Substitutions in a helical minibinder against a SUKH-3 domain containing protein

The starting design was a 65-residue minibinder that laid two helices against the target, a SUKH-3 domain containing protein. All structures and binding effects described here were computed, and they would need to be confirmed by experiment.

Target sequence: MTSYLPAGWTIEQIRTLSQDRSATPLSLDRLVVVEQPGQNEYMTLRPEAVLGFHDLCLVLDDGEWYMGQLGTDGSVVCWASYGPDLAEAIRNL

Starting design: SEEEIEELMEEMREARQEFLAEYRERKKQLAAGEISEEEFEEFLEKWRSVMDDYYAELRELKENQ

Here is the predicted structure of the unmutated complex.
């Protein structure tokens, strides 16, 4: 099981900025999808990082940060994106 | 139908916006000691259940297409 932090970030920086002491990197070995509301379909992502904030997740895929929810089966379903800047994504938590 | 799926996904987006607003408030209250960790977890569990129900409904709509 492999978990990664995004380049240039420590877990303490992430915890401080998010105001969530439980924030943690999560395994990349999981199904991650994003909703495409205009097409009523999910698209599978190949994440470079997955960060957990209780039930919320931020997922890095192809230079883009997505927000999603960790499901009870361990999968992540994303519904929003915030561009390449993790700090901006965290501000939307 | 596709219309039913679109309506359900719109409901899910609206629910998430409400959840995110409440999550931010509850996180502040937890840090300030105004609610307990148990109360915060109960809030998260309710949201988990709501979203699980939405995903189950969405799956059934897609299987019945």

On the binder's first helix, Ile5 and Met9 rested on target Asn40, and Arg16 formed a salt bridge with target Glu35. Phe19, Leu20 and Tyr23 gathered around target Leu56, while Arg24 and Lys27 hydrogen-bonded to the target backbone. On the second helix, Phe40 and Leu44 lay against target His54, and Arg48 paired with target Asp55. Met51, Tyr55, Leu58 and Lys62 extended the interface along that helix. Each mutant was made from, and compared with, the best design at that point, called the template.

(1) With R16E applied, predicted binding to the target was reduced. Arg16, on the first helix, had paired with target Glu35 and leaned on target Trp79, whereas the mutant could not be placed on the target with confidence. The charge reversal probably turned an attraction to Glu35 into a repulsion. Arg16 was retained.

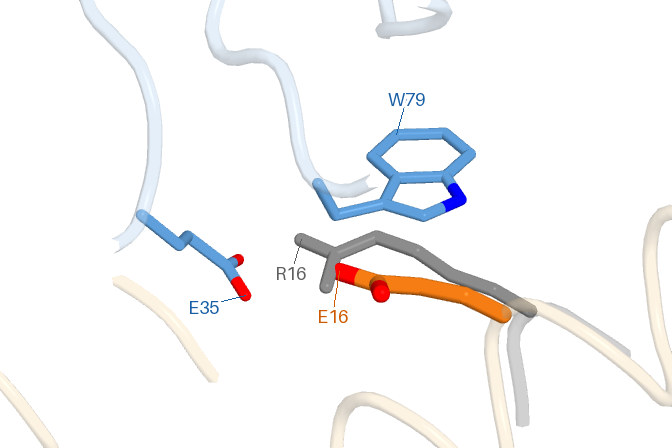
R16E beside target Glu35 and Trp79, with the old side chain in gray, the new one in orange and target residues in blue. Here and below, any dashes link polar atoms that lie close in one sampled model; the text counts only contacts that most of the models share.

(2) In this binder, M12K weakened predicted binding. Met12, on the first helix, had no stable contact with the target, yet the lysine mutant lacked a reliable binding pose. No lost contact of Met12 explained this, although a charge may have been poorly tolerated in place of a nonpolar side chain. The template was unchanged.

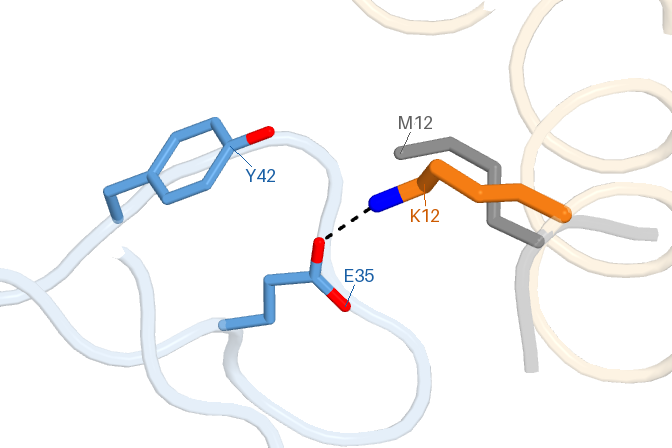
M12K shown with target Glu35 and Tyr42.

(3) Binding after E2Y and Y23F together was predicted to be stronger. Near the start of the first helix, Glu2 had only grazed target Asn40, and Tyr2 made no lasting contact. Further along, Phe23 kept the packing of Tyr23 on target Leu56 and added target His54. Removing the hydroxyl may have let the ring settle between these residues, but neither substitution was tested alone, so the gain could not be assigned. Both entered the template.

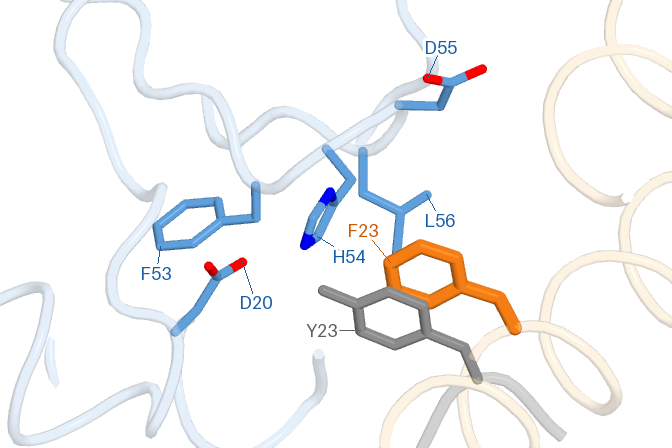
Y23F shown with target Phe53, His54, Asp55 and Leu56.

(4) With E41Q, modelled binding weakened. Glu41, on the second helix, had no persistent target contact, and the neutral glutamine merely brushed target His54. The contacts did not account for the loss, and the substitution was discarded.

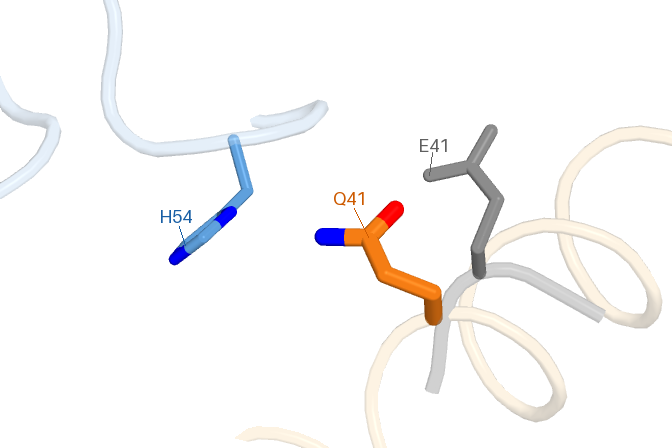
E41Q shown with target His54.

(5) M12I improved predicted binding over the template. Met12 lightly touched target Tyr42 in this template, while Ile12 had no stable target contact, so new packing on the target did not explain the gain. Taken with M12K, the result suggested that this first-helix position suited a nonpolar side chain, perhaps to support its neighbors. Ile12 was carried forward.

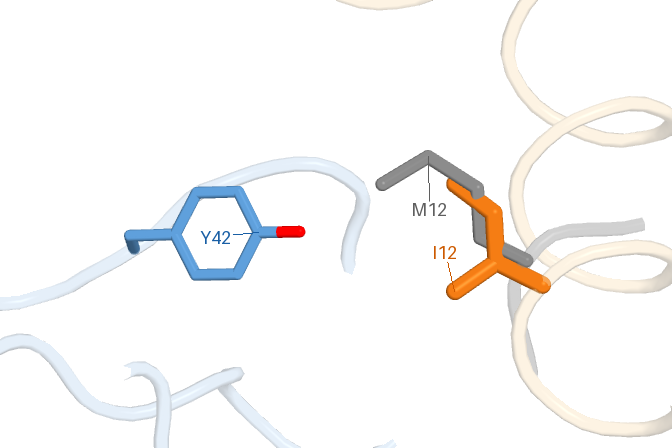
M12I shown with target Tyr42.

(6) The R16V mutant showed a large loss of predicted affinity. Valine could offer neither the salt bridge to target Glu35 nor a long side chain to lay on target Trp79, and no dependable pose was found. Since a neutral replacement had now fared poorly as well as an acidic one, the arginine's own interactions appeared to matter, beyond any repulsion in R16E. The template kept Arg16.

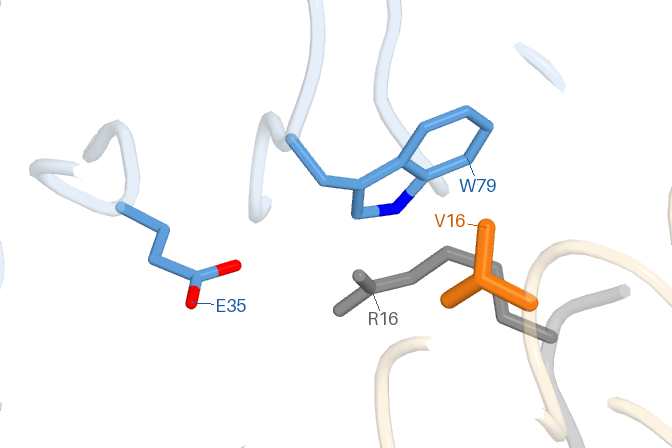
R16V shown with target Glu35 and Trp79.

(7) With A31V applied, binding was predicted to be greatly enhanced. Ala31, at the far end of the first helix, had made no steady contact, but Val31 packed against Gln19 in a target loop. Binder Lys27 also gained packing on Gln19, and binder Met9 on target Tyr42. The two added methyl groups probably bridged a small gap at the edge of the interface. This mutant became the template.

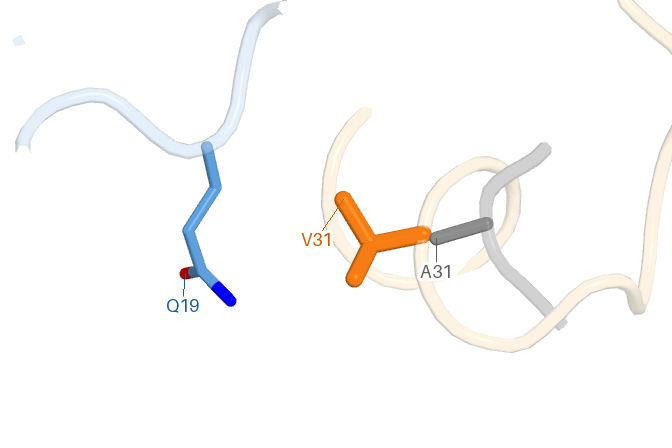
A31V shown with target Gln19.

(8) In this binder, F19Q combined with F23Y sharply reduced predicted binding. On the first helix, Phe19 had packed on target Leu56 and Gln69, and its glutamine replacement held neither. The restored Tyr23 kept Leu56 but lost target His54. Binder Lys27 also left target Gln19, and new contacts from binder Glu6 to target Asn40 and binder Trp47 to target Gln69 did not compensate. Both substitutions added polarity around Leu56, a plausible cause, though their shares could not be separated. Neither was kept.

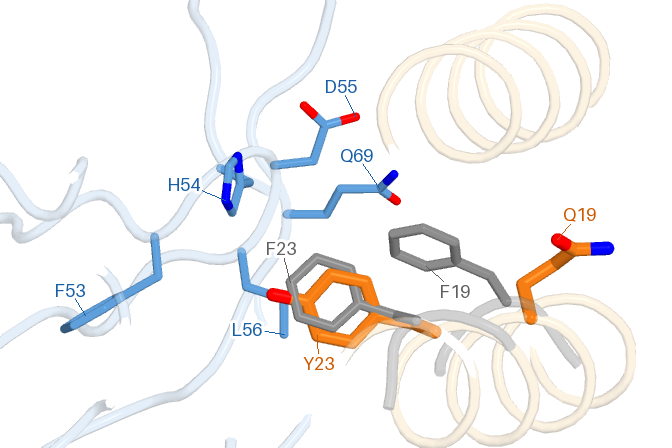
F23Y and F19Q shown with target His54, Leu56 and Gln69.

(9) Modelled binding after L44Y was much weaker. Tyr44, on the second helix, packed on target His54 and Asp55 as leucine had, and new contacts appeared, including a hydrogen bond from binder Glu37 to His54. However, binder Ile5, Val31 and Asp52 lost their packing on target Asn40, Gln19 and Thr72, respectively. Such scattered losses suggested that the larger ring had shifted the whole binder. Leu44 remained.

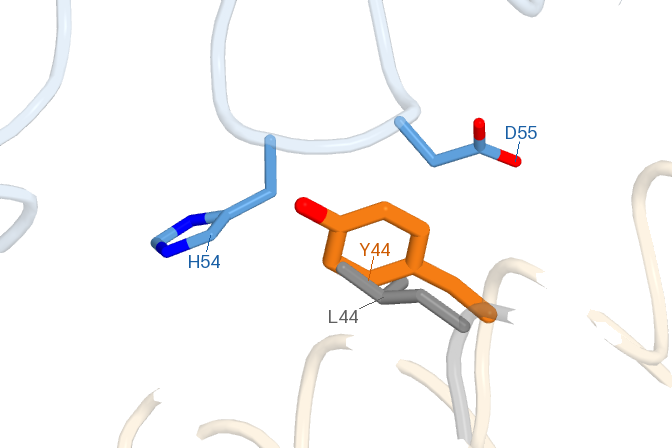
L44Y shown with target His54 and Asp55.

(10) With R48Q, predicted binding weakened greatly. Arg48, on the second helix, had formed a salt bridge with target Asp55 and packed on both Asp55 and Thr72. Gln48 kept Thr72 and hydrogen-bonded to the backbone of target Leu70, but no longer engaged Asp55. A neutral hydrogen bond was apparently a poor exchange for the charge pair, and the mutant was set aside.

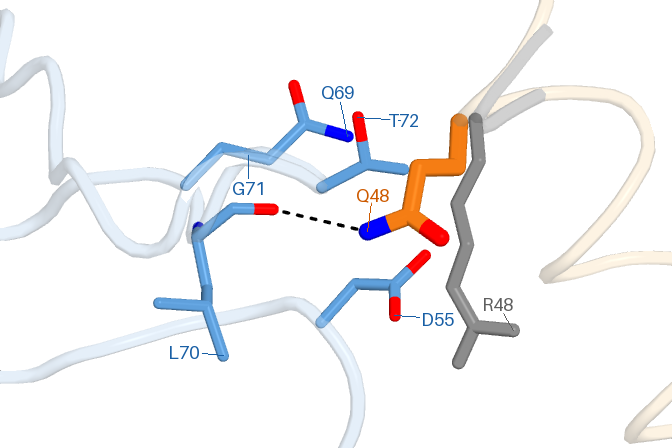
R48Q shown with target Asp55, Leu70 and Thr72.

(11) F19Q together with R48Q left computed binding far below that of the template. Binder Gln19 again made no steady contact, and Gln48 again traded target Asp55 for the Leu70 backbone. Binder Phe23 lost target His54 and binder Leu44 lost Asp55, although binder Met51 gained packing on target Gln69. R48Q alone had already caused a large drop, so the cost of F19Q remained uncertain. The template stood.

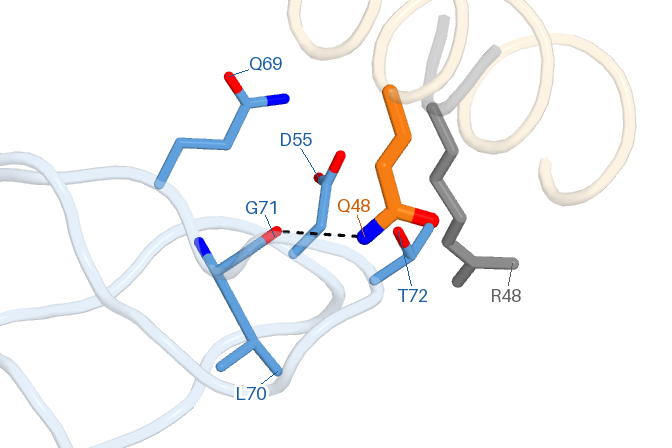
R48Q in the double mutant, shown with target Asp55, Leu70 and Thr72.

(12) The mutant carrying F19Q and L44K showed a large loss of predicted affinity. Phe19 had covered target Leu56 and Gln69, and Leu44 had covered His54 and Asp55. With both replaced, no trustworthy pose emerged. Lysine might in principle have paired with Asp55, but removing a hydrophobic side chain from each helix probably cost too much packing. Neither substitution could be blamed individually, and both were dropped.

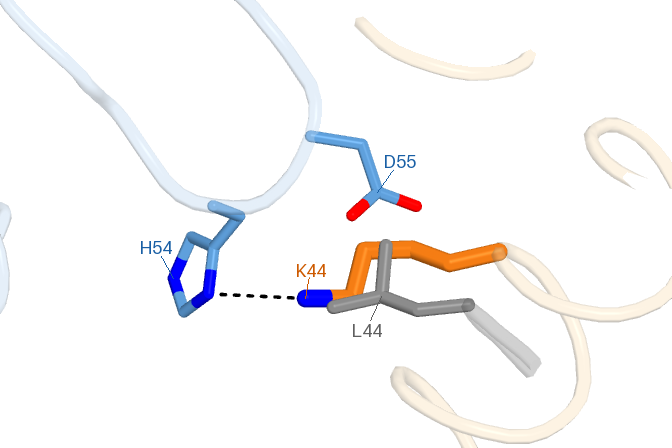
L44K in the double mutant, shown with target His54 and Asp55.

(13) With L44A applied, binding was expected to be reduced. Ala44 still touched target Asp55 but no longer reached His54. Other second-helix residues gained contacts, Arg48 with target Gly71, Met51 with Gln69 and Asp52 with the Thr72 backbone, without offsetting the loss. The penalty was smaller than with tyrosine, and the series suggested that a medium-sized nonpolar side chain fitted best. Leucine was retained.

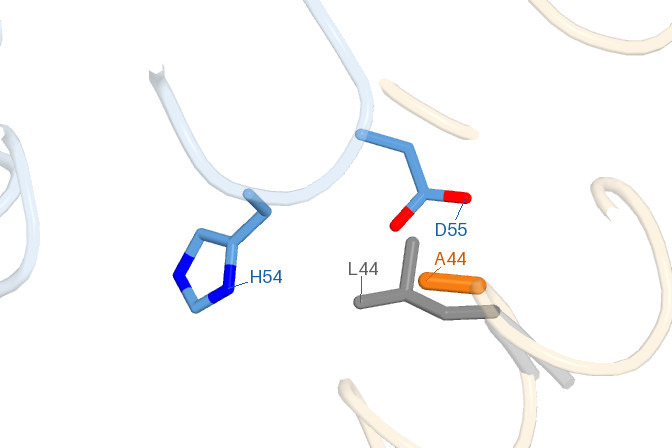
L44A shown with target His54 and Asp55.

(14) In this binder, F40Y greatly reduced predicted binding. Phe40, early in the second helix, had packed on target His54, and the tyrosine mutant could not be confidently positioned. The only difference was a hydroxyl, which may have lacked room or a hydrogen-bonding partner. The substitution was not adopted.

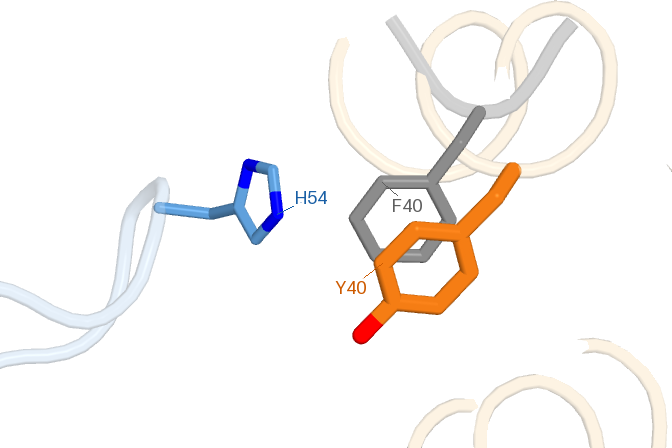
F40Y shown with target His54.

(15) Predicted binding after F40W was weaker. Trp40 preserved the packing on target His54, but binder Lys27 and Val31 both lost target Gln19. The bulkier ring may have displaced the end of the neighboring first helix. Both larger aromatics had thus fared worse than phenylalanine, which stayed in the template.

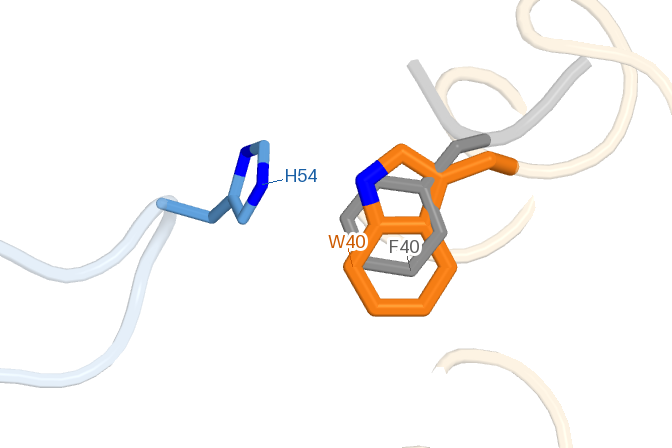
F40W shown with target His54.

(16) With V31Y, computed binding weakened. Tyr31 still packed on target Gln19, but binder Lys27 no longer did. Alanine had seemed too small at this position and tyrosine now seemed too large, whereas valine allowed both binder residues to meet Gln19. Val31 was kept.

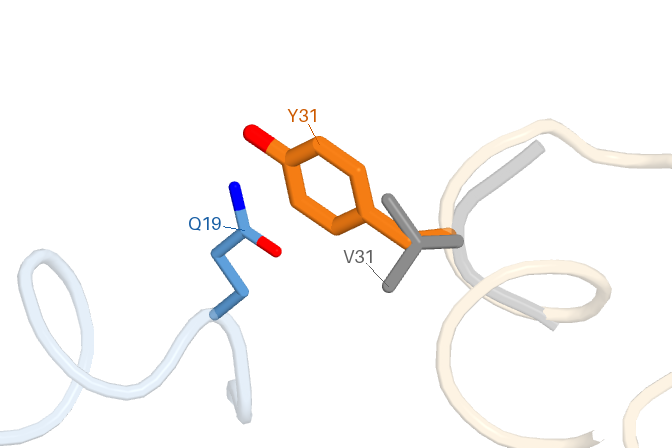
V31Y shown with target Gln19.

The best design overall was mutant 7, which carried E2Y, M12I, Y23F and A31V. It was predicted to bind far better than the starting design, and its interface was modelled with confidence.

Final design: SYEEIEELMEEIREARQEFLAEFRERKKQLVAGEISEEEFEEFLEKWRSVMDDYYAELRELKENQ

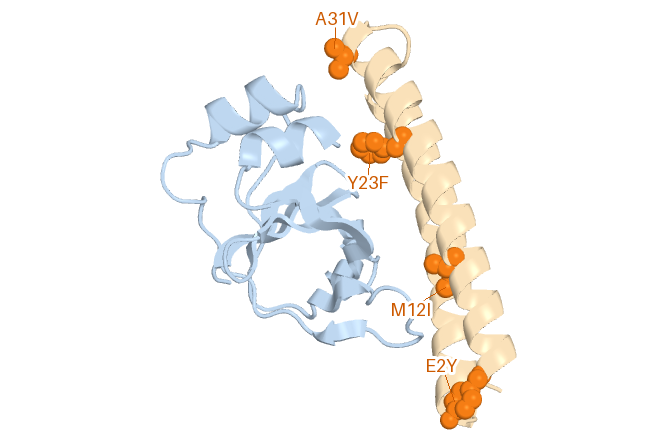
The final complex, with the target in pale blue, the binder in pale orange and side chains that differ from the start as orange spheres.

The predictions favored a binder that met two acidic target residues with arginines: Arg16 at Glu35, also resting on Trp79, and Arg48 at Asp55. Around target Leu56 and His54, they favored closely fitted hydrophobic side chains, namely Phe19, Phe23, Phe40 and Leu44, although positions 19 and 23 were only ever changed alongside others. A compact valine at binder position 31 suited target Gln19, and isoleucine was preferred at position 12 despite its lack of steady contact. Binder Arg13 at target Glu35, and the backbone hydrogen bonds of binder Arg24, Lys27 and Lys62, also featured in the final interface but were not tested.

The predictions disfavored removing the charge at binder positions 16, 41 or 48, placing lysine at 12, adding polarity to the hydrophobic cluster, and shrinking Leu44. They also disfavored larger aromatic side chains at 31, 40 and 44, which, even where they kept the local contact, cost packing elsewhere on the target.